# Mutating a nanobody against a Spo0A domain protein

The target is the sporulation initiation factor Spo0A C-terminal domain-containing protein from Ruminococcus.

Target sequence: MKKVTEAEVYKLLVRIGVSAGYTGIDYIIRAVFAINAGKVDNLGEVYDIIAKEDNIKSGAVERNIRTAINRAYEHRPRIFSELFSIDSKPTNKLFIYAVVNYFRYGKVGKA

Starting nanobody, numbered sequentially along the chain: DVQLQASGGGSVQAGGSLRLSCVASQNVSDFRLLGWYRQVPGSQRERVALIFFDKLNYAGSVEGRFTISRDNAKNSIYLQMNNLKPEDSAVYYCRARGREGYWGQGTQVTVSS

The predicted pose of the binder on its target:
Amino acid sequence: MKKVTEAEVYKLLVRIGVSAGYTGIDYIIRAVFAINAGKVDNLGEVYDIIAKEDNIKSGAVERNIRTAINRAYEHRPRIFSELFSIDSKPTNKLFIYAVVNYFRYGKVGKA
Amino acid sequence: DVQLQASGGGSVQAGGSLRLSCVASQNVSDFRLLGWYRQVPGSQRERVALIFFDKLNYAGSVEGRFTISRDNAKNSIYLQMNNLKPEDSAVYYCRARGREGYWGQGTQVTVSS
Repeated sequence: MKKVTEAEVYKLLVRIGVSAGYTGIDYIIRAVFAINAGKVDNLGEVYDIIAKEDNIKSGAVERNIRTAINRAYEHRPRIFSELFSIDSKPTNKLFIYAVVNYFRYGKVGKA
Repeated sequence: DVQLQASGGGSVQAGGSLRLSCVASQNVSDFRLLGWYRQVPGSQRERVALIFFDKLNYAGSVEGRFTISRDNAKNSIYLQMNNLKPEDSAVYYCRARGREGYWGQGTQVTVSS
């Protein structure tokens, strides 16, 4: 499996319009890496893991991710279509898995 | 296994200042997130001040009064807290996160009116 860095994921998220502010983008990065590493395969577990580490409720994690994604889509809907074939406001699951797949398959063969 | 040791807490009158220190067991430059959180009993831990991908981020309630800094040579981060208010009373935790996340044990700050 090709290695990807947190900085590379961060850079992509900022490019597609996710706010560089702390809360939502940090949670998205952690979710992408948790799913990509294969430790978990559903977002419910991801939210619980983040919430436990950060000593907050998993609902707050979900809400912060959803808000960040929604604002990014409304700001730059075309790049969602171009990069991910997403043509309407995505769910957290659709978006996070799209980012995971982008780095799993879209980076294969890059030097 | 990164260990974080926070210090510098204490009791101070409103309007006073404190400086918190947090020493890491490895290079602080290795972490995408460094910073300080605080928690009052019965509440969730909340962000105070962070260095996140080298950008500074402050909670609105502390902006202009608190300053986070980093000293890579000493593997340390600091929180300078000025013009302290009773509502700043909490246990303050330092944090470092890269691939994994780590918390310090906390240091109590108590501001009396």

All structures and mutation effects here come from computational prediction, and none is measured.

## Step 1

Would you keep or drop a binder with arginine 32 changed to histidine and arginine 97 to tyrosine?

Drop it; predicted binding suffers badly. The binder's Arg32, in CDR1, forms salt bridges with target Glu6 and Asp26, and its Arg97, in CDR3, forms one with target Glu53. The replacements still rest against target Glu6 and Arg30 respectively, but the bridges disappear. Losing positive charge opposite these acids is the likely cost, though each mutation's share is unknown.

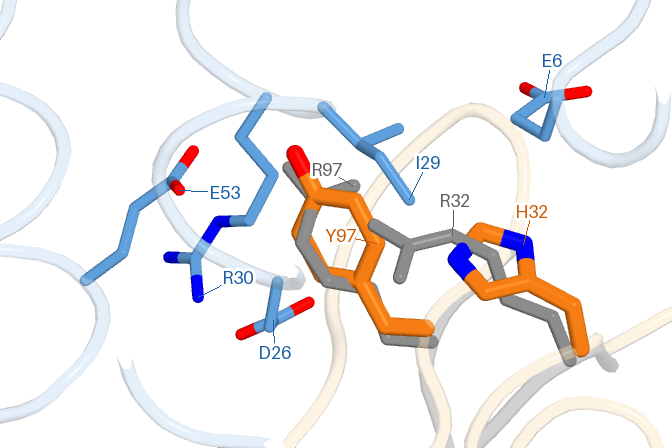
Arginine 32 to histidine and arginine 97 to tyrosine, with old side chains gray, new ones orange, and target Glu6, Asp26, Arg30 and Glu53 blue. Only one of the repeated predictions is pictured each time, with dashes for its possible hydrogen bonds; the discussion ignores those that don't recur across predictions.

## Step 2

Would changing glycine 98 to tyrosine hurt how this binder sticks to the target?

Yes, it is predicted to hurt a great deal. Gly98, in CDR3, only grazes target Glu6, and the tyrosine variant cannot be placed reliably on the target. The loop may lack room for a large ring, or may need the flexibility that a small residue allows.

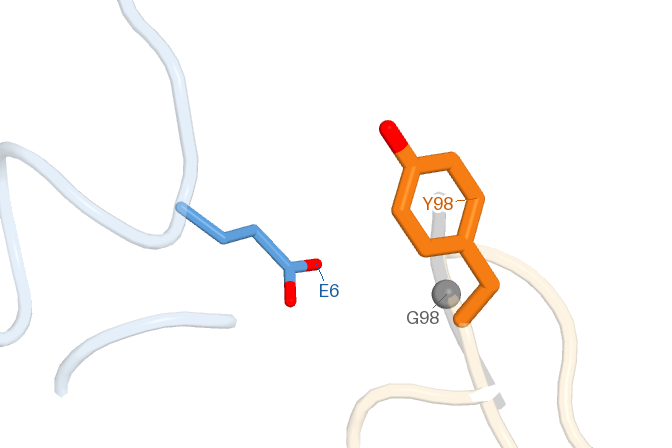
Glycine 98 to tyrosine, beside target Glu6.

## Step 3

Would changing asparagine 57 to aspartate and arginine 95 to leucine tighten or loosen the binder's grip?

Loosen it considerably, the prediction says. Arg95, in CDR3, hydrogen-bonds to target Tyr22 and forms salt bridges with target Glu53 and Asp54. The variant sits differently, with Leu95 against target Ala20 and Gly21, while CDR2 position 57 goes from brushing target Tyr22 to brushing Lys11 and Val14. Leucine cannot pair with acids, so an anchor may be lost, but the aspartate could also contribute.

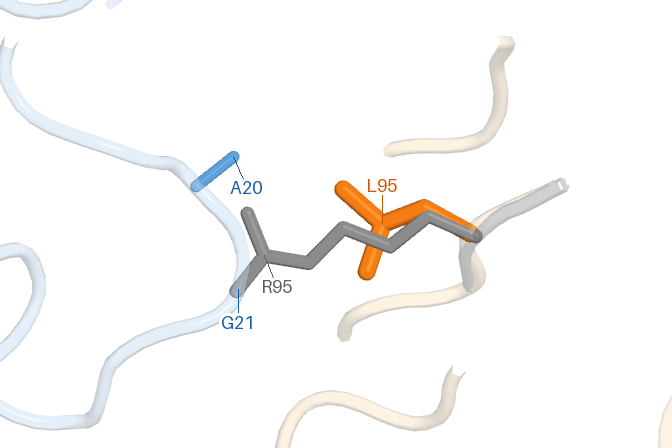
Arginine 95 to leucine near target Ala20 and Gly21, with the old binder laid onto the new pose.

## Step 4

Does changing arginine 97 to tyrosine and glycine 101 to histidine hurt or help the binder?

It hurts predicted binding severely. In CDR3, Arg97 lies against target Arg30 and pairs with target Glu53, which the binder's Gly101 just reaches. The variant has no dependable pose, so lost charge and added bulk near that glutamate remain only possible explanations.

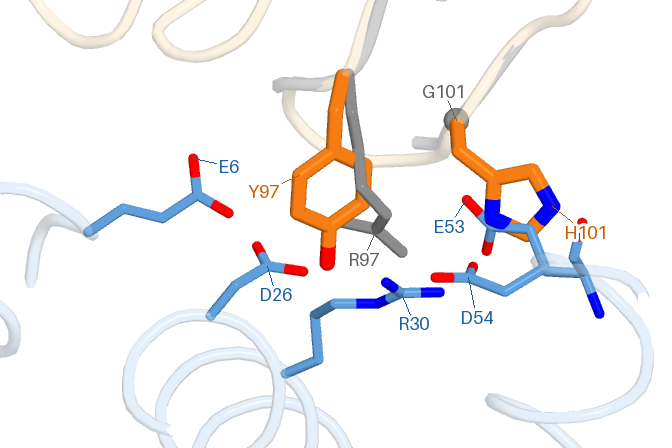
Arginine 97 to tyrosine and glycine 101 to histidine, laid onto the earlier pose near target Arg30, Glu53 and Asp54.

## Step 5

Would you keep or drop a binder with phenylalanine 52 changed to aspartate and arginine 97 to glycine?

Drop it; modelled binding falls sharply. Phe52, in CDR2, nestles among target Tyr10, Tyr22, Ile25 and Asp26. Aspartate would bring a negative charge to a largely hydrophobic patch that already has one, while glycine removes the side chain that pairs with target Glu53. Either could matter, but the variant's placement is too uncertain to tell.

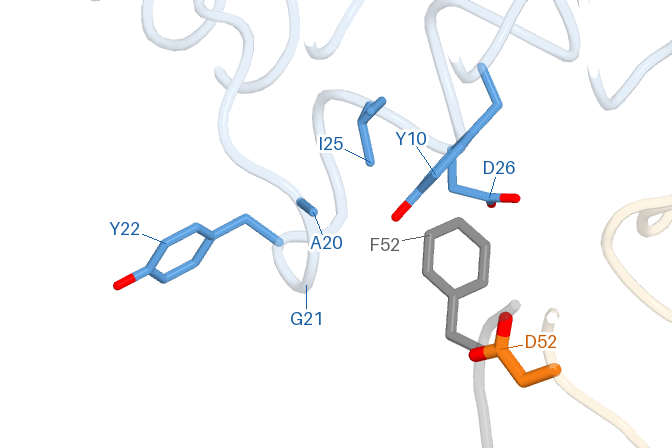
Phenylalanine 52 to aspartate, with target Tyr10, Tyr22, Ile25 and Asp26.

## Step 6

Would changing phenylalanine 52 to isoleucine and arginine 97 to lysine hurt the binder's hold?

Yes, it is expected to hurt greatly, and no clear binding position emerges. Isoleucine stays hydrophobic but lacks the flat ring that meets target Tyr10 and Tyr22. Lysine stays positive but lacks the broad guanidinium group that arginine offers target Glu53. Shape may therefore matter at one or both positions.

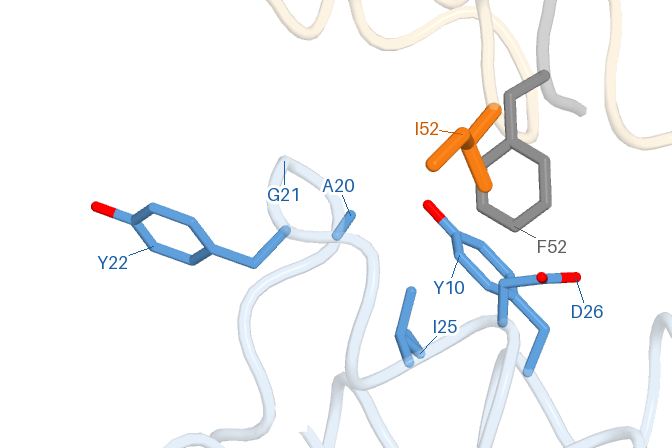
Phenylalanine 52 to isoleucine, with target Tyr10, Tyr22, Ile25 and Asp26.

## Step 7

Would changing phenylalanine 53 to leucine tighten or loosen the binder's grip?

Loosen it, by a wide predicted margin. The binder's Phe53, in CDR2, lies against Glu6, Ala7, Tyr10 and Ile29 on the target's helices. This mutation alone leaves the complex without a trustworthy arrangement, suggesting that the patch needs a broad aromatic face that leucine cannot supply.

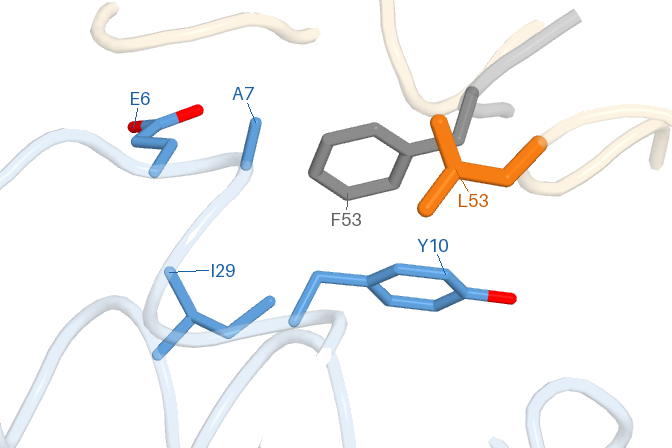
Phenylalanine 53 to leucine, with target Glu6, Ala7, Tyr10 and Ile29.

## Step 8

Does changing arginine 95 to lysine hurt or help the binder?

Neither; predicted binding stays about the same. Lys95 keeps the salt bridges with target Glu53 and Asp54, remains near target Arg30, and loses the hydrogen bond to target Tyr22. Positive charge thus seems to count for more here than that bond. With no gain, the starting sequence remains the working design.

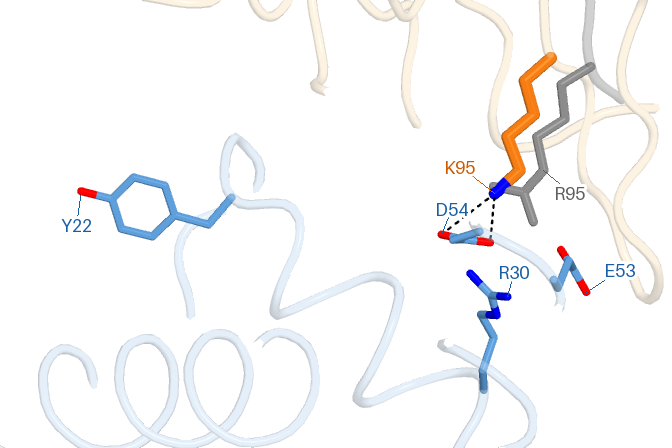
Arginine 95 to lysine, with target Tyr22, Arg30, Glu53 and Asp54.

## Step 9

Would you keep or drop a binder with phenylalanine 52 changed to histidine and glycine 98 to serine?

Keep it; predicted binding improves, and both mutations enter the working design. His52 still meets target Tyr10 and Asp26 but leaves Tyr22 and Ile25. Ser98, like the glycine, only skims target Glu6.

Elsewhere, binder Leu33, Lys55 and Asn57 settle against target Asp26, Ala20 and Gly21 respectively, and binder Arg32 is no longer close to the like charge of target Arg30. In exchange, binder Phe53 loses target Ile29, and binder Arg95 loses its bridge to target Glu53. A smaller, polar ring may suit the neighboring aspartate and let CDR2 resettle, but neither mutation can be credited alone.

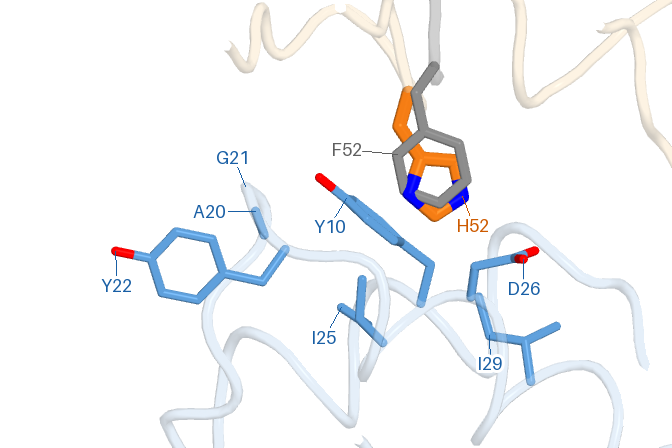
Phenylalanine 52 to histidine, with target Tyr10, Ala20, Gly21, Tyr22, Ile25 and Asp26.

## Step 10

Would changing phenylalanine 53 to leucine and arginine 97 to proline hurt how the binder sticks?

Yes, the predicted damage is large, and the variant finds no reliable seat. Leucine removes the ring lying on target Glu6, Ala7 and Tyr10, a mutation already costly alone in step 7. Proline cannot form the salt bridge to target Glu53 and constrains the CDR3 backbone, which may add to the harm.

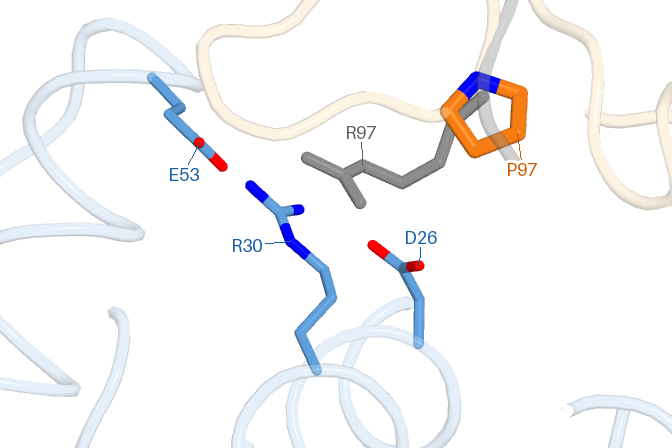
Arginine 97 to proline, laid onto the earlier pose near target Asp26, Arg30 and Glu53.

## Step 11

Would changing arginine 32 to serine tighten or loosen the binder's grip?

Loosen it, as modelled. In the working design, Arg32 presses against target Glu6 and Ile29 and forms salt bridges with Glu6 and Asp26. Ser32 manages only a hydrogen bond to Glu6. The binder's Arg97 takes over both acids but abandons target Glu53, so it appears to fill one gap by opening another.

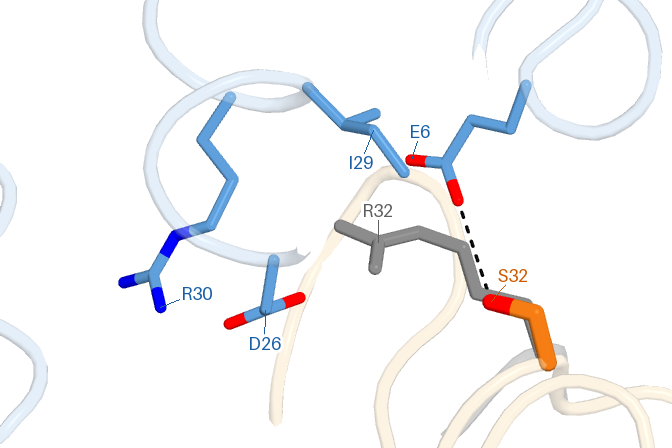
Arginine 32 to serine, with target Glu6, Asp26, Ile29 and Arg30.

## Step 12

Does changing arginine 32 to glutamate and lysine 55 to arginine hurt or help the binder?

It hurts computed binding. Glu32 replaces the salt bridges with a negative charge close to target Glu6, and binder Arg97 again leaves target Glu53 for Glu6 and Asp26. In CDR2, Arg55 rests on target Ala20 as the lysine does. The charge reversal is the likelier cause, although it is not tested alone.

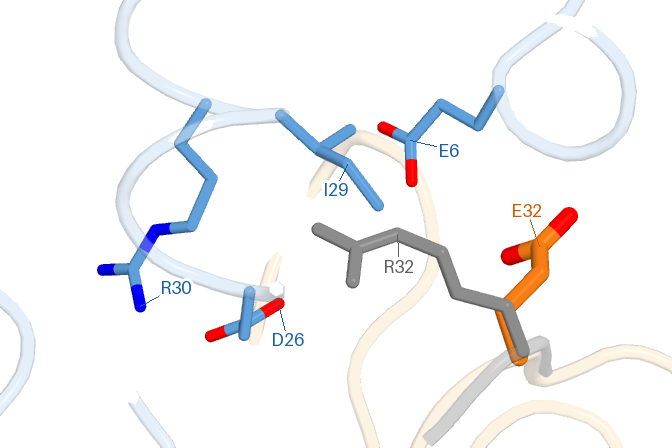
Arginine 32 to glutamate, with target Glu6, Asp26, Ile29 and Arg30.

## Step 13

Would you keep or drop a binder with serine 98 changed to aspartate?

Drop it; binding is expected to suffer. Either residue makes only glancing contact with target Glu6, but aspartate brings a negative charge toward that acid. The binder's Arg32 also ends up near target Arg30 again. Repulsion at either spot could explain the decline.

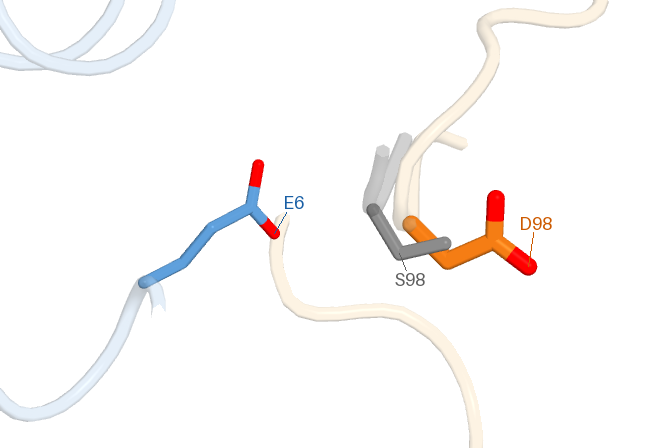
Serine 98 to aspartate, beside target Glu6.

## Step 14

Would changing asparagine 57 to serine hurt the binder's hold?

No, it is actually predicted to help, and Ser57 joins the working design. Both residues sit against Gly21 in a target loop and hydrogen-bond to its backbone. The shorter serine may fit there more easily, but the unchanged contacts do not explain the gain.

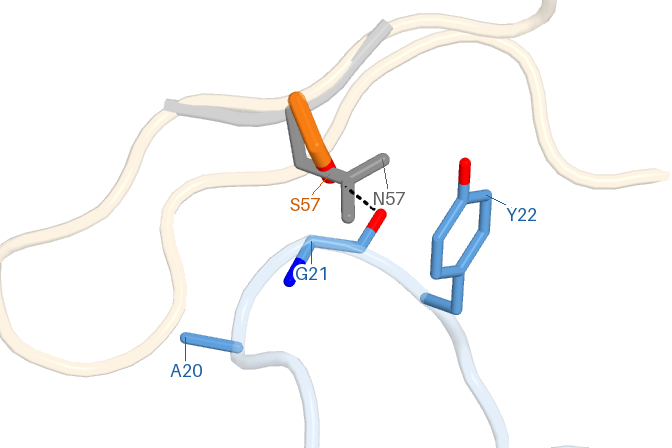
Asparagine 57 to serine, with target Ala20, Gly21 and Tyr22.

## Step 15

Would changing serine 98 to threonine tighten or loosen the binder's grip?

Loosen it, according to the prediction. Position 98 still hardly reaches target Glu6. Nearby, binder Arg99 gains a salt bridge with that glutamate, while binder Arg32 loses its contact with target Ile29. Threonine's extra methyl group may nudge the loops in a way that the new bridge does not repay.

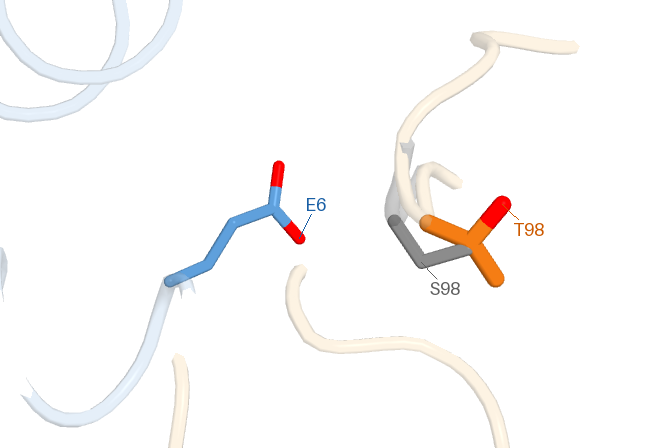
Serine 98 to threonine, beside target Glu6.

## Step 16

Does changing arginine 32 to tyrosine hurt or help the binder?

It hurts modelled binding. Tyr32 leans on target Glu6 but loses the contact with Ile29 and the salt bridges with Glu6 and Asp26. Binder Arg99 pairs with Glu6 instead, apparently without making up the difference. Together with the serine result, this suggests that neither bulk nor a hydroxyl can replace arginine's charge and reach.

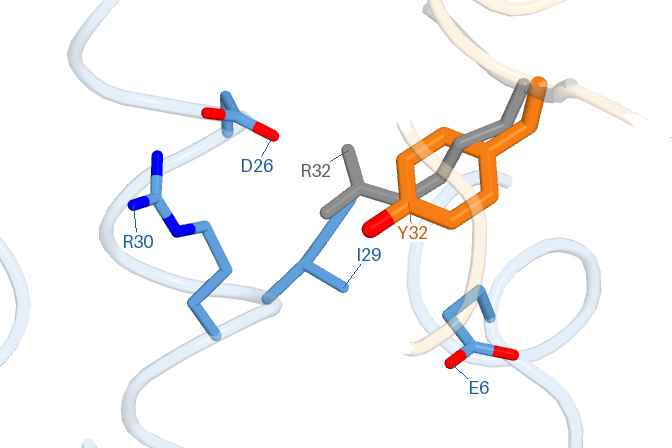
Arginine 32 to tyrosine, with target Glu6, Asp26, Ile29 and Arg30.

## Step 17

Would you keep or drop a binder with serine 57 changed to asparagine and glycine 101 to lysine?

Drop it; predicted binding falls steeply, and the pose becomes uncertain. Asparagine undoes the gain beside target Gly21, yet the design from step 9 docks with that same residue, which points to lysine for the further damage. The binder's Gly101 hydrogen-bonds through its backbone to target Glu53, and a long side chain may spoil that close approach despite its complementary charge.

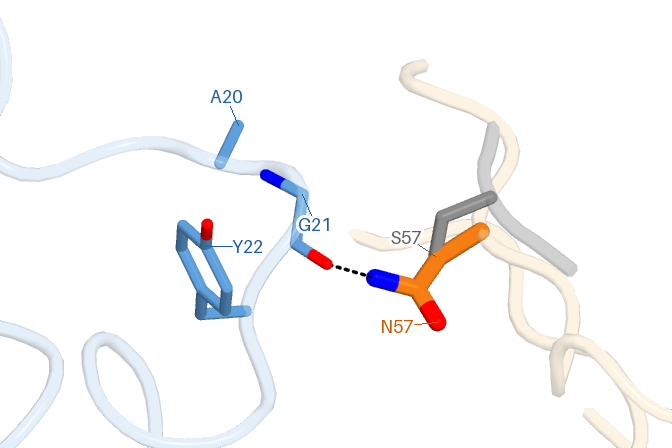
Serine 57 to asparagine, with target Ala20, Gly21 and Tyr22.

## Step 18

Would changing phenylalanine 53 to valine and arginine 97 to asparagine hurt how the binder sticks?

Yes, it is predicted to hurt badly, leaving no convincing fit. Valine is probably too small to cover target Glu6, Ala7 and Tyr10 as the ring does, and neutral asparagine cannot form a salt bridge with target Glu53. Their effects cannot be separated.

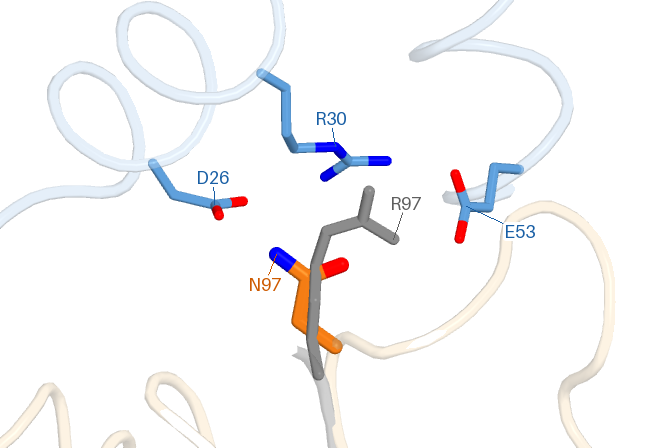
Arginine 97 to asparagine, laid onto the earlier pose near target Asp26, Arg30 and Glu53.

## Which design comes out best?

The working design from step 14 does, with far better predicted binding than the start and a moderately confident interface. It carries phenylalanine 52 to histidine, asparagine 57 to serine and glycine 98 to serine.

Final sequence: DVQLQASGGGSVQAGGSLRLSCVASQNVSDFRLLGWYRQVPGSQRERVALIHFDKLSYAGSVEGRFTISRDNAKNSIYLQMNNLKPEDSAVYYCRARSREGYWGQGTQVTVSS

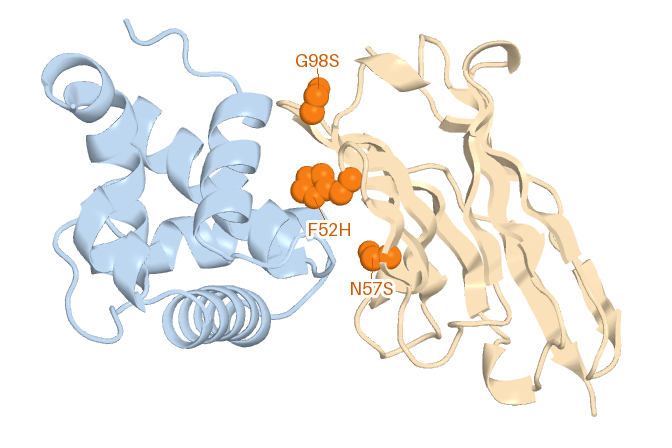
The whole final complex, with the target pale blue, the binder pale orange and the side chains that differ from the start as orange spheres.

## What does this target want from a binder?

The predictions favor positive side chains facing the acids on the target's helices: binder Arg32 for target Glu6 and Asp26, and arginine or lysine at binder position 95 for target Asp54. Binder Arg97, paired with target Glu53, also looks worth preserving, although it is only ever changed alongside another residue.

In CDR2, they favor rings against target Tyr10: phenylalanine at 53 and histidine at 52, the latter tested together with binder Ser98. Small residues suit the binder's edges, with serine at 57 beside target Gly21, serine at 98 and glycine at 101. The binder's framework residues Gln39, Gln44, Arg45 and Trp103 hydrogen-bond along the target from Glu53 to Lys57, but their importance is untested.

The predictions argue against neutral or acidic residues at binder position 32, aliphatic replacements for the CDR2 rings, and larger side chains at 98 or 101, even when the added charge appears to match the target.